# A Nanobody Against the Helix and Strand of a Stress-Response A/B Barrel Protein

Two neighbouring histidines stand on a helix of this target, and one of them can both form a hydrogen bond and offer a flat ring to pack against. Around them lies a greasier surface of valines, alanine and leucine, with a pair of glycines leading to a strand that has an exposed backbone. The target is a stress-response A/B barrel domain-containing protein from leotiomyceta, a large group of fungi. The binder is a nanobody, a single antibody domain that makes contact mainly through three loops, CDR1 to CDR3.

Target sequence: MSLTHTVLFQFKADVDSNDVKETCKGFLNLKDQCIHPTSNNPYIISVKGGKDNSPEGMQNGITHGFVLTFNSAEDRDYYVKSDSAHHAFVAKVGGFLEKVIVVDFEDGVY

Starting nanobody sequence: QVQLVESGGGLVQAGGSLRLSCAASGSIFNFFLMGWYRQAPGKQRELVAAIVSSVTKVYADSVKGRFTLSRDNAKNTVYLQMNSLKPEDTAVYYCNVLRGEQYWGQGTQVTVSS

Here is the predicted structure of the unmutated complex.
Amino acid sequence: MSLTHTVLFQFKADVDSNDVKETCKGFLNLKDQCIHPTSNNPYIISVKGGKDNSPEGMQNGITHGFVLTFNSAEDRDYYVKSDSAHHAFVAKVGGFLEKVIVVDFEDGVY
Amino acid sequence: QVQLVESGGGLVQAGGSLRLSCAASGSIFNFFLMGWYRQAPGKQRELVAAIVSSVTKVYADSVKGRFTLSRDNAKNTVYLQMNSLKPEDTAVYYCNVLRGEQYWGQGTQVTVSS
Repeated sequence: MSLTHTVLFQFKADVDSNDVKETCKGFLNLKDQCIHPTSNNPYIISVKGGKDNSPEGMQNGITHGFVLTFNSAEDRDYYVKSDSAHHAFVAKVGGFLEKVIVVDFEDGVY
Repeated sequence: QVQLVESGGGLVQAGGSLRLSCAASGSIFNFFLMGWYRQAPGKQRELVAAIVSSVTKVYADSVKGRFTLSRDNAKNTVYLQMNSLKPEDTAVYYCNVLRGEQYWGQGTQVTVSS
């Protein structure tokens, strides 16, 4: 079952725009950088993300959204718990963030 | 709401050691990042050491091999053991948790004299 991993960031107001851009590029680059130790291959199916542009005004402070797709909950669990490229990214960018919201789901499971 | 209380700062001679503690008022089992930042006068706040995604310890290059991060989940406390201290380590040290929102302690001063 494919699994959707949704990550919403609020960047701190005083973070330089170049740091925001590099953070976003870094997140998107995880698709290529995250390698599964068993297959020795990339295992993230897709990474999409960008700056919020919703006109509805319901962002609740969120500035950017990212959506990752995995083949399985097992691959998502490896990404979260063990993947060194993911963890290096988090350590690098965590200081730029005011808020992080994470919601994961399998399509069609209610 | 998570409240964070730091302790363990102080004045120490170069080459000495200090152990910082950060006690959380609530349960902190799952977090994006929890650890220590520091800010020296006239400098930006920088990450020193953290537990990432509740599991992985990371350290700034300037402190690797000298500082050790640990945790006691029963006490909701993280510790920073600082050995071989240098004058460059002089700063206010802040405990931080990013768990949905950011939470900061009040800071504890570490001063390393030559």

Residues are numbered sequentially along each chain, not by an antibody scheme. Every structure and every binding result described here was computed; none was measured.

In the starting model, the binder's Thr56 formed a hydrogen bond to the target's His87. The binder's Phe32 and Leu98 covered the target's Leu97 and Val100, and its Val52, Leu47 and Val58 lay against the target's Ala91. CDR3 ran beside the target's strand, with backbone hydrogen bonds from Gly100 to Val100 and from Gln102 to Glu98. Each variant below is compared with the parent sequence, the best design up to that point.

## 1. S53K/T56D

Both swaps lay in CDR2, facing the target's histidines. Ser53 sat only lightly against Val80, His86 and His87, while Thr56 packed on His87 and hydrogen-bonded to it. There was reason to expect that S53K/T56D would make binding neither stronger nor weaker, and the parent sequence was kept. In the model, Lys53 packed on His86 and His87, and Asp56 preserved both contacts with His87. The old interactions were largely replaced in kind, which may be why little changed.

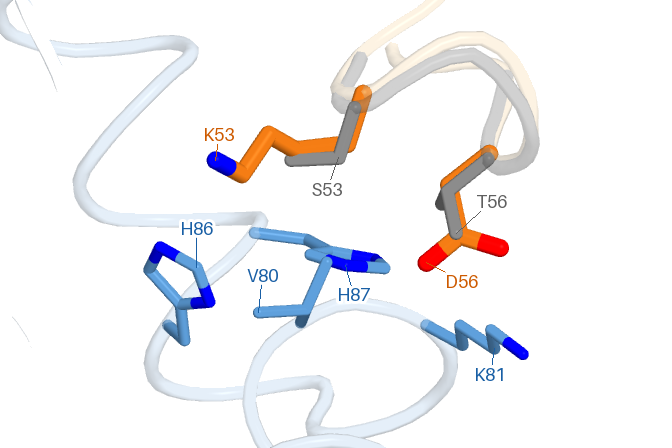
Close-up of S53K/T56D, with the old side chains in gray, the new ones in orange and the target's Val80, Lys81, His86 and His87 in blue. Dashes in these pictures mark polar contacts in a single prediction; a bond that most other predictions lack is treated as absent in the text.

## 2. G100N/E101R

These swaps were adjacent in CDR3. Gly100 paired with the target's Val100, backbone to backbone, and Glu101 made slight contact with the target's Glu98. From what the model said, G100N/E101R likely diminished binding, so the parent sequence stayed. The variant's placement was too uncertain for its new contacts to be read. One possible reason is that asparagine added bulk where glycine had let the two backbones come close.

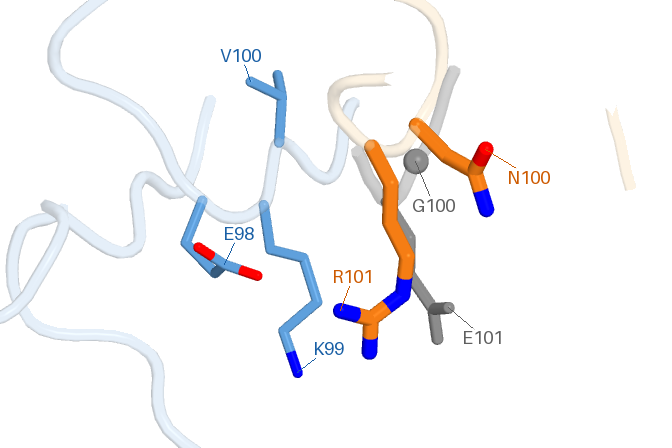
Close-up of G100N/E101R beside the target's Glu98, Lys99 and Val100.

## 3. L33F/V58T/L98V

This variant changed one residue in each loop. Leu33 in CDR1 lightly touched the target's Val90 and Gly94, Val58 in CDR2 packed on Ala91, and Leu98 in CDR3 packed on Leu97 and Val100. For binding to the target, L33F/V58T/L98V was predicted to be strongly detrimental, and it was set aside. The model did not settle on a pose. All three swaps altered size or polarity in a greasy region, which probably upset its packing, though the share of each is unknown.

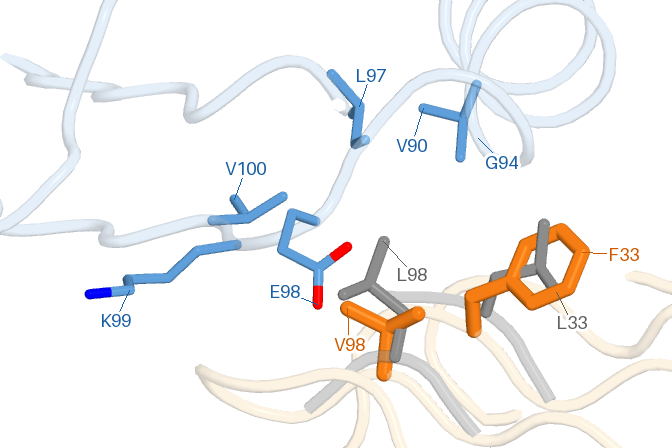
Close-up of L33F and L98V, laid onto the earlier design's pose, near the target's Val90, Leu97 and Val100.

## 4. F32N/L98D

Phe32 in CDR1 packed on the target's Val90, Leu97 and Val100, and Leu98 in CDR3 shared the last two. Against the target, the F32N/L98D variant was predicted to perform far worse than the parent sequence, which was retained. No reliable pose emerged to show what the new residues touched. The likely reason is polarity: an amide and a negative charge replaced two greasy side chains facing valines and a leucine.

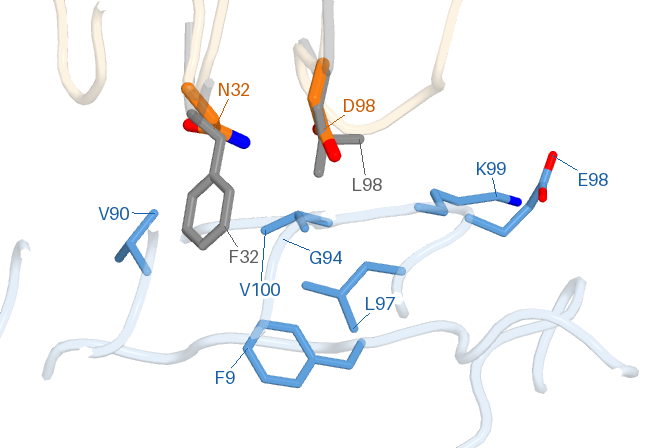
Close-up of F32N and L98D, laid onto the earlier design's pose, near the target's Val90, Leu97 and Val100.

## 5. F32Y/S53G/E101F

Here Phe32 was again the CDR1 position, with its packing on the target's Val90, Leu97 and Val100. Ser53 in CDR2 lay loosely near Val80, His86 and His87, and Glu101 in CDR3 lay loosely near Glu98. With F32Y/S53G/E101F in place, predicted binding rose plainly, and all three swaps were carried forward.

Tyr32 now packed on Val80, His86 and Val90, and its side chain hydrogen-bonded to His87 and to the backbone of Val80. Gly53 made only faint contact with Lys81 and His87, while Phe101 packed on Lys99. Elsewhere, the binder's Leu98 lost its packing on Val100. Tyrosine keeps an aromatic ring and adds a hydroxyl, which plausibly helped, but the trial did not separate the three swaps.

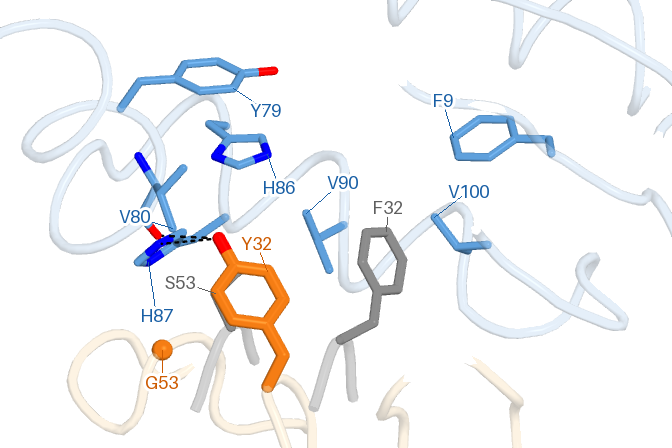
Close-up of F32Y and S53G near the target's Val80, His86, His87 and Val90.

## 6. Y32L/V52T

The newly placed Tyr32 was changed, together with Val52 in CDR2. Val52 packed on the target's His87, Val90 and Ala91, and its backbone hydrogen-bonded to His87. Y32L/V52T was likely, relative to the parent sequence, to be severely detrimental to binding the target, and it was not adopted. The new contacts could not be assigned with confidence. Leucine cannot form tyrosine's side-chain hydrogen bonds, which may be part of the cause.

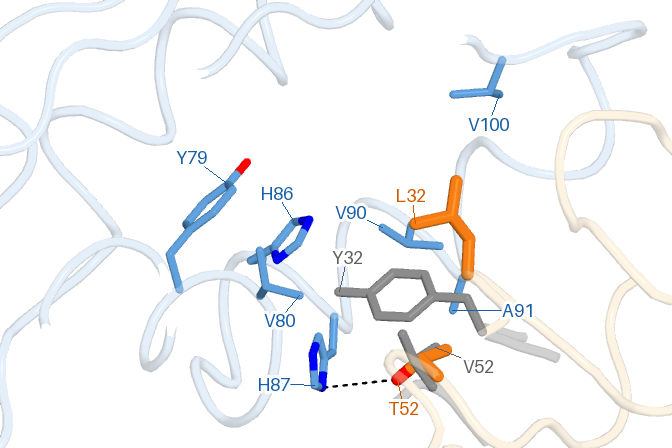
Close-up of Y32L and V52T near the target's Val80, His86, His87, Val90 and Ala91.

## 7. F101R/Q102I

Both swaps fell in CDR3. Phe101 packed on the target's Lys99. Gln102 packed on Gly94 and Leu97, its side chain hydrogen-bonded to the backbone of both, and its own backbone paired with that of Glu98. There was reason to expect that F101R/Q102I would make binding much stronger, and both swaps entered the parent sequence.

Ile102 gave up the side-chain hydrogen bonds but kept the backbone pairing, and packed on Gly94, Leu97 and Glu98. Arg101 sat near Lys99, a like charge. The binder's Asn96 gained a side-chain hydrogen bond to the backbone of Gly94, and Leu98 again packed on Val100. Greasy isoleucine probably suited Leu97, whereas the charges offer no obvious reason for arginine to help.

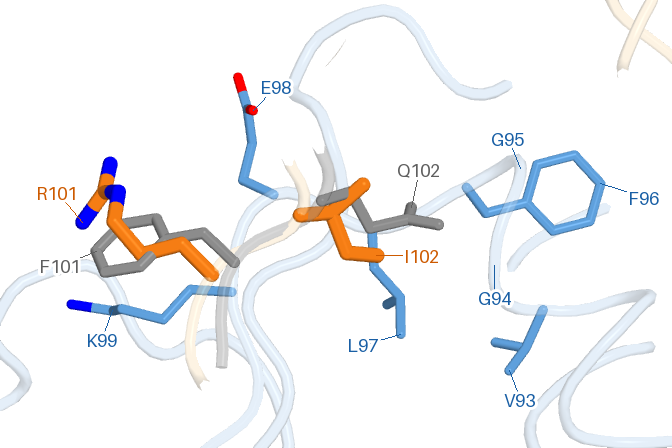
Close-up of F101R and Q102I near the target's Gly94, Leu97, Glu98 and Lys99.

## 8. L33N/V55G/R101T

Leu33 in CDR1 lightly touched the target's Val90, Ala91 and Gly94. Val55 in CDR2 grazed Lys81 and His87, and Arg101 in CDR3 sat near Lys99. From what the model said, L33N/V55G/R101T likely diminished binding by a wide margin, and the parent sequence held.

Asn33 kept only a faint contact with Val90, Gly55 had no lasting one, and Thr101 lay loosely by Glu98 and Lys99. Tyr32 also lost its contacts with Val80 and its hydrogen bond to His87. Polar asparagine beside Val90 is a plausible contributor, and relieving the like charges at Lys99 did not offset the loss.

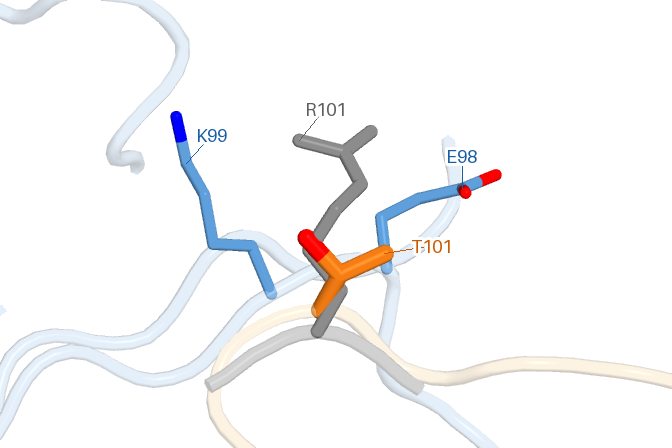
Close-up of R101T near the target's Glu98 and Lys99.

## 9. L33M/L98S/I102L

Leu33 was changed again, along with two CDR3 residues: Leu98, packed on the target's Val100, and Ile102, which packed on Gly94, Leu97 and Glu98 and paired with Glu98 through its backbone. For binding to the target, L33M/L98S/I102L was predicted to be heavily detrimental, and none of it was kept.

Met33 packed on Val90, but Ser98 held no steady contact. Leu102 still packed on Leu97 and Glu98 yet lost the backbone pairing. Serine is small and polar, so it probably could not replace leucine against Val100.

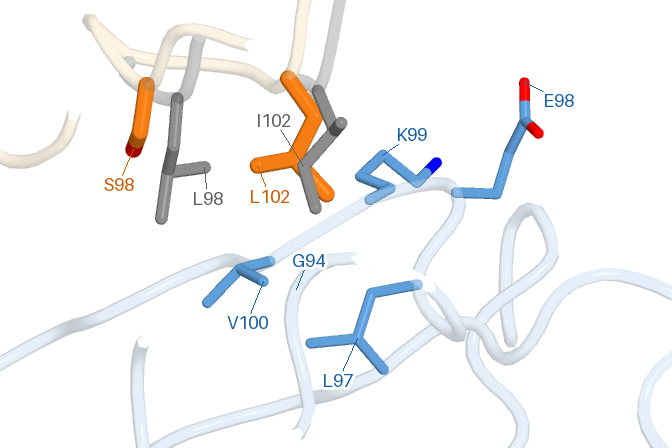
Close-up of L98S and I102L near the target's Gly94, Leu97, Glu98 and Val100.

## 10. Y32D/I102L

Tyr32 packed on the target's Val80 and Val90 and hydrogen-bonded to His87 and the backbone of Val80. Ile102 had the CDR3 contacts just described. Against the target, the Y32D/I102L variant was predicted to perform far worse than the parent sequence, which remained in place.

The whole pose shifted. Asp32 held no steady contact, and Leu102 kept only its backbone pairing with Glu98. The binder's Tyr37, a framework residue, lost its contacts with Ala91, Gly94 and Gly95. Aspartate has no aromatic ring to pack on the valines, a likely part of the loss.

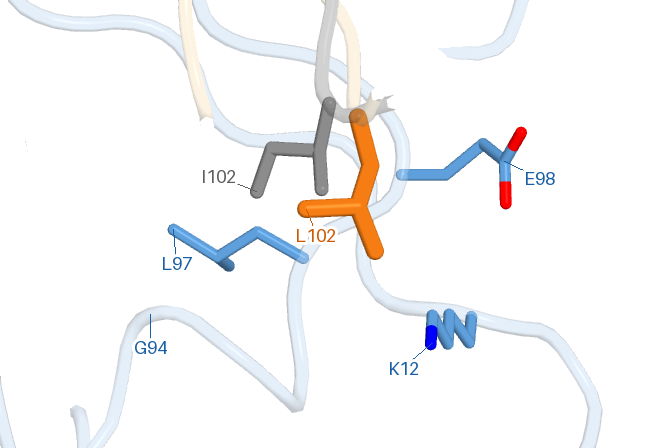
Close-up of I102L near the target's Lys12, Gly94, Leu97 and Glu98.

## 11. L33Y/V52Q/G100M

One residue changed in each loop: Leu33, loosely placed by the target's Val90, Ala91 and Gly94; Val52, packed on His87, Val90 and Ala91; and Gly100, paired with the backbone of Val100. With L33Y/V52Q/G100M in place, predicted binding fell sharply, and the swaps were dropped. The modelled placement was not dependable enough to describe new contacts. Polar glutamine was probably a poor match for Val90 and Ala91, but its effect was not isolated.

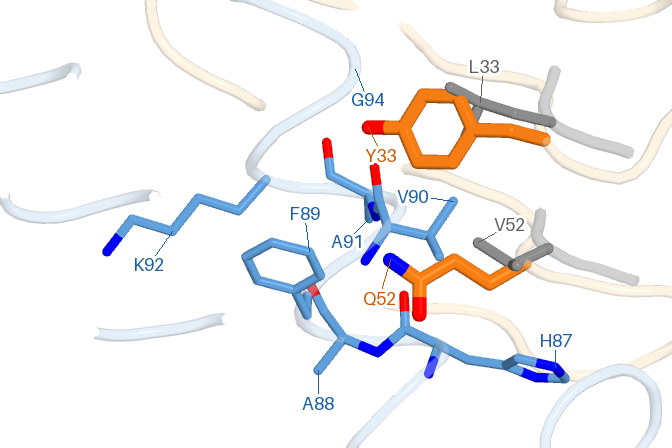
Close-up of L33Y and V52Q, laid onto the earlier design's pose, near the target's His87, Val90, Ala91 and Gly94.

## 12. F29S/G53S

Phe29 in CDR1 and Gly53 in CDR2 both lacked steady contact with the target. F29S/G53S was likely, relative to the parent sequence, to be beneficial for binding the target, by a plain margin, and both swaps were carried forward.

Ser53 packed on Lys81 and its side chain hydrogen-bonded to that residue's backbone. Ser29 still touched nothing. The binder's Leu33 now packed on Val90, although Tyr32 lost its hydrogen bond to His87. The small polar serine at 53 offers the more visible explanation, but the contacts cannot exclude an indirect effect from position 29.

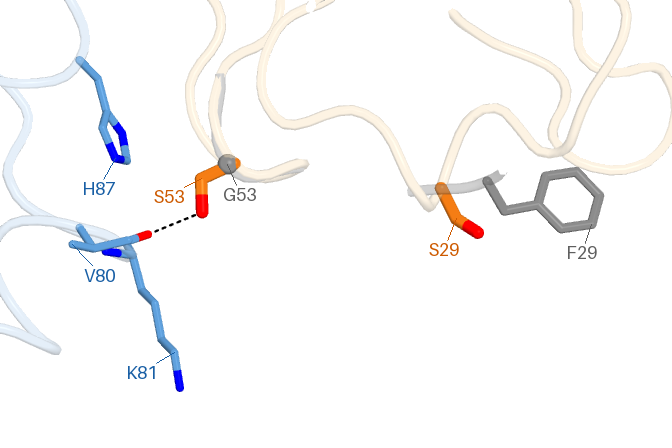
Close-up of F29S and G53S near the target's Val80, Lys81 and His87.

## 13. Y32D/V55L/I102A

Tyr32 hydrogen-bonded to the backbone of the target's Val80 and packed on Val80 and Val90. Val55 brushed Lys81 and His87, and Ile102 packed on Leu97 and Glu98 while pairing with the latter's backbone. There was reason to expect that Y32D/V55L/I102A would make binding weaker, so the parent sequence was kept.

Asp32 barely reached Val90, and Leu55 only grazed Lys81. Ala102 kept its contacts with Glu98 but lost Leu97. A new side-chain hydrogen bond from the binder's Gln44 to Asp19 did not make up the difference. Alanine's small size probably explains the lost contact with Leu97.

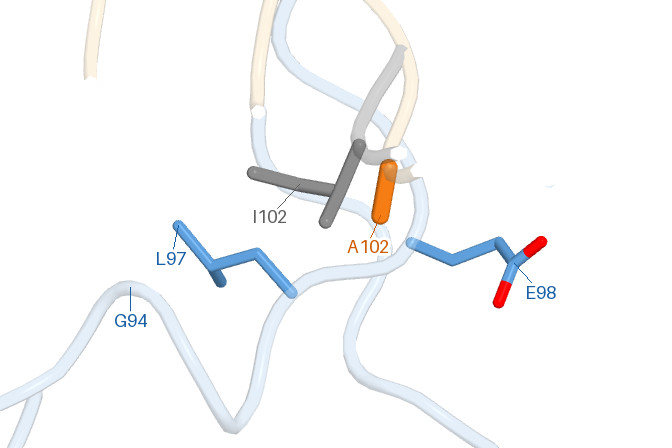
Close-up of I102A near the target's Gly94, Leu97 and Glu98.

## 14. N96E/G100P

In CDR3, Asn96 used its side chain to hydrogen-bond to the backbone of the target's Gly94, and Gly100 paired with the backbone of Val100. From what the model said, N96E/G100P likely diminished binding greatly, and it was rejected. Glu96 made only slight contact with Gly94, whereas Pro100 kept the backbone pairing. The lost hydrogen bond at 96 may have contributed, but the contacts do not fully explain so large a drop.

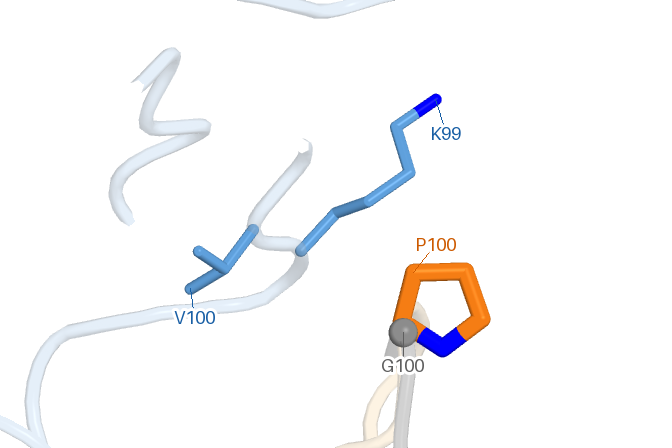
Close-up of G100P near the target's Lys99 and Val100.

## 15. Y32P/V52F

Tyr32 still bridged the target's Val80 and Val90, and Val52 packed on His87, Val90 and Ala91. For binding to the target, Y32P/V52F was predicted to be strongly detrimental, leaving the parent sequence unchanged. Pro32 had no steady contact. Phe52 packed on His87 and Val90 but no longer on Ala91, and Ser53 lost its contacts with Lys81. Proline has neither the aromatic ring nor the hydroxyl of tyrosine, a probable part of the cost.

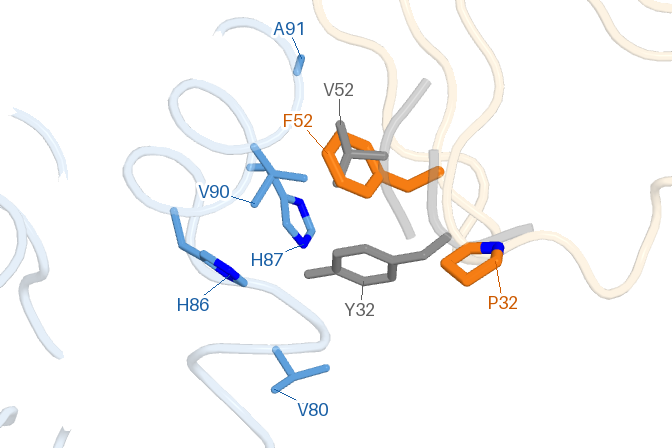
Close-up of Y32P and V52F near the target's Val80, His87, Val90 and Ala91.

## 16. S53L/I102L

Ser53 packed on the target's Lys81 and hydrogen-bonded to its backbone, while Ile102 packed on Leu97 and Glu98 and paired with Glu98. Against the target, the S53L/I102L variant was predicted to perform far worse than the parent sequence, and neither swap was retained. Leu53 packed on Val80 instead. Leu102 packed on Gly94 and Leu97 with its backbone pairing intact, but Tyr32 lost its contacts with Val80. Leucine's side chain cannot form the hydrogen bond that serine made, which may have mattered.

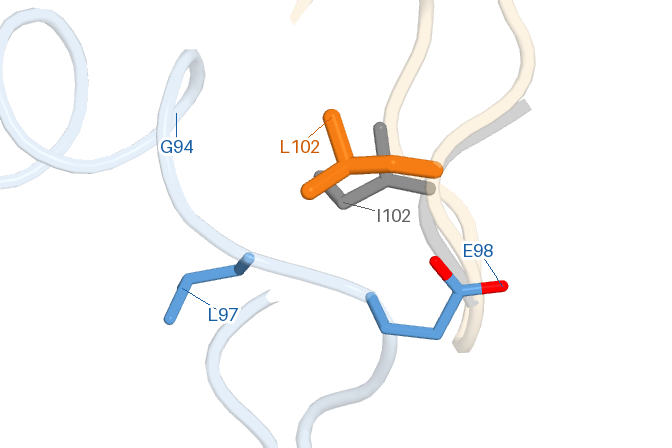
Close-up of I102L near the target's Gly94, Leu97 and Glu98.

## 17. Y32L/I102S

The same Tyr32 contacts with the target's Val80 and Val90 were at stake, as were those of Ile102 with Leu97 and Glu98. With Y32L/I102S in place, predicted binding fell, and the parent sequence stood. Leu32 packed only on Val90. Ser102 hydrogen-bonded through its side chain to the backbone of Leu97, and kept its packing and backbone pairing with Glu98. The likely weakness was the loss of greasy contact with Leu97, and of tyrosine's hydrogen bond to Val80.

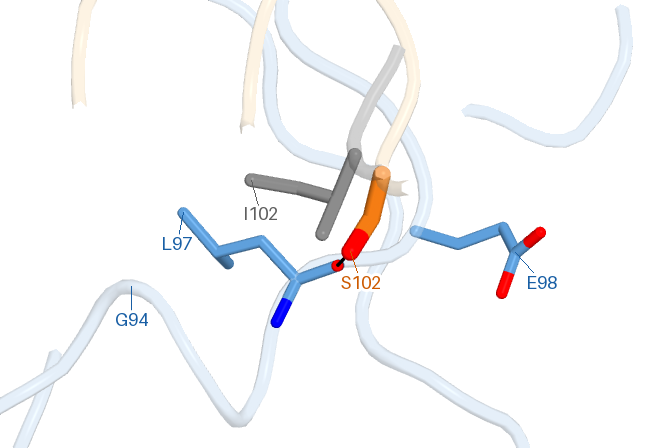
Close-up of I102S near the target's Gly94, Leu97 and Glu98.

## 18. Y32F/L33I

These neighbours in CDR1 both faced the helix: Tyr32 contacted the target's Val80 and Val90, and Leu33 packed on Val90. Y32F/L33I was likely, relative to the parent sequence, to be highly detrimental to binding the target, and it was passed over. Phe32 packed on Val80, His86 and Val90, and Ile33 still packed on Val90. The hydrogen bond to the backbone of Val80 was gone because phenylalanine has no hydroxyl. That may have hurt, but with so much packing preserved, the size of the fall remains partly unexplained.

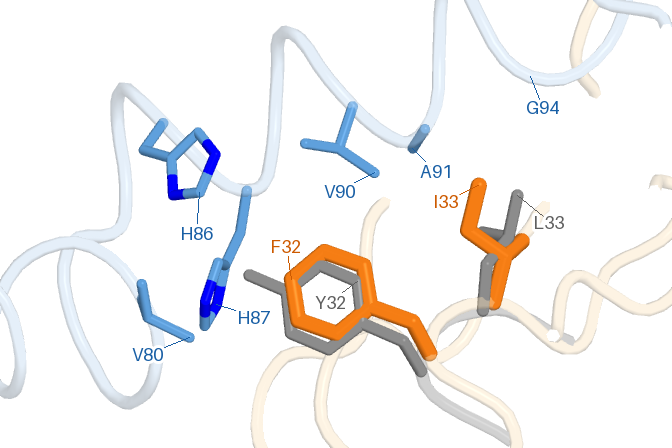
Close-up of Y32F and L33I near the target's Val80, His86, His87 and Val90.

## 19. A50M/G100V

Ala50 in CDR2 packed on the target's Ala91, and Gly100 in CDR3 paired with the backbone of Val100. There was reason to expect that A50M/G100V would make binding much weaker, so the parent sequence was not altered. The model gave no trustworthy view of the new contacts. Both swaps put larger side chains into close-fitting places, so crowding is a reasonable inference.

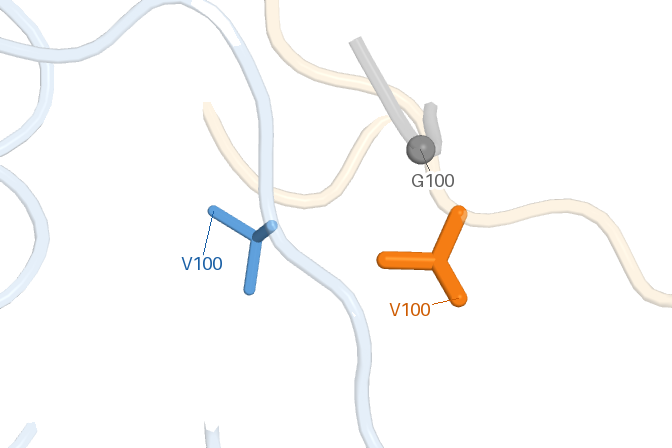
Close-up of G100V, laid onto the earlier design's pose, near the target's Val100.

## The Final Design

The best design overall was the parent sequence that emerged from F29S/G53S. It differs from the start by F29S, F32Y, E101R and Q102I; position 53 had returned to its original serine. Its binding was predicted to be far stronger than that of the starting design, with a confidently modelled interface.

Final nanobody sequence: QVQLVESGGGLVQAGGSLRLSCAASGSISNFYLMGWYRQAPGKQRELVAAIVSSVTKVYADSVKGRFTLSRDNAKNTVYLQMNSLKPEDTAVYYCNVLRGRIYWGQGTQVTVSS

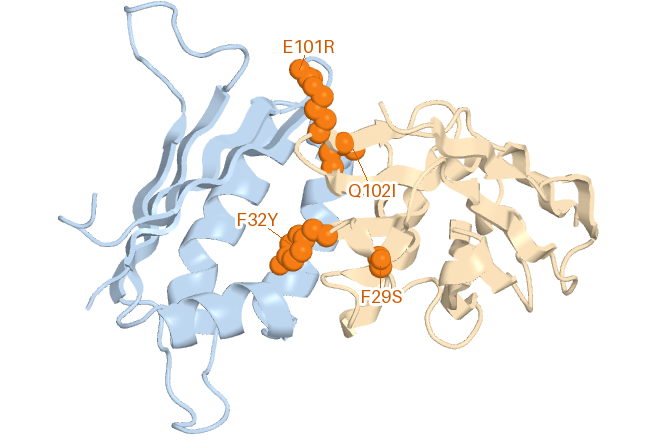
The whole final complex, with the target in pale blue, the binder in pale orange and the side chains that differ from the start shown as orange spheres.

## What This Target Wants from a Binder

The predictions favor a binder that covers the helix with greasy and aromatic side chains and runs its CDR3 backbone along the strand. At position 32, tyrosine suits Val80 and Val90, combining a ring with a hydroxyl. Every replacement tried there lowered predicted binding, though always alongside another swap. Leucine at 33 and valine at 52 likewise outlasted all their alternatives, polar or greasy, near Val90 and Ala91.

In CDR3, the predictions favor leucine at 98 against Val100, isoleucine at 102 against Leu97, and glycine at 100 beside the strand. Larger residues at 100 always accompanied a loss, even when the backbone pairing survived. Asparagine at 96 offers a useful hydrogen bond to Gly94, though it was tested only once.

Around the histidines, small polar residues work well: threonine at 56 for His87 and serine at 53 for the backbone of Lys81. Position 53 also tolerated lysine, paired with aspartate at 56, in the starting design. Arginine at 101 belongs to the best design, but its closeness to Lys99 leaves its benefit uncertain.

The predictions advise against polar or charged side chains facing the valines and Leu97, and against added bulk at positions 50 and 100. Since most swaps were tested in combination, these are preferences to examine one at a time, not settled rules.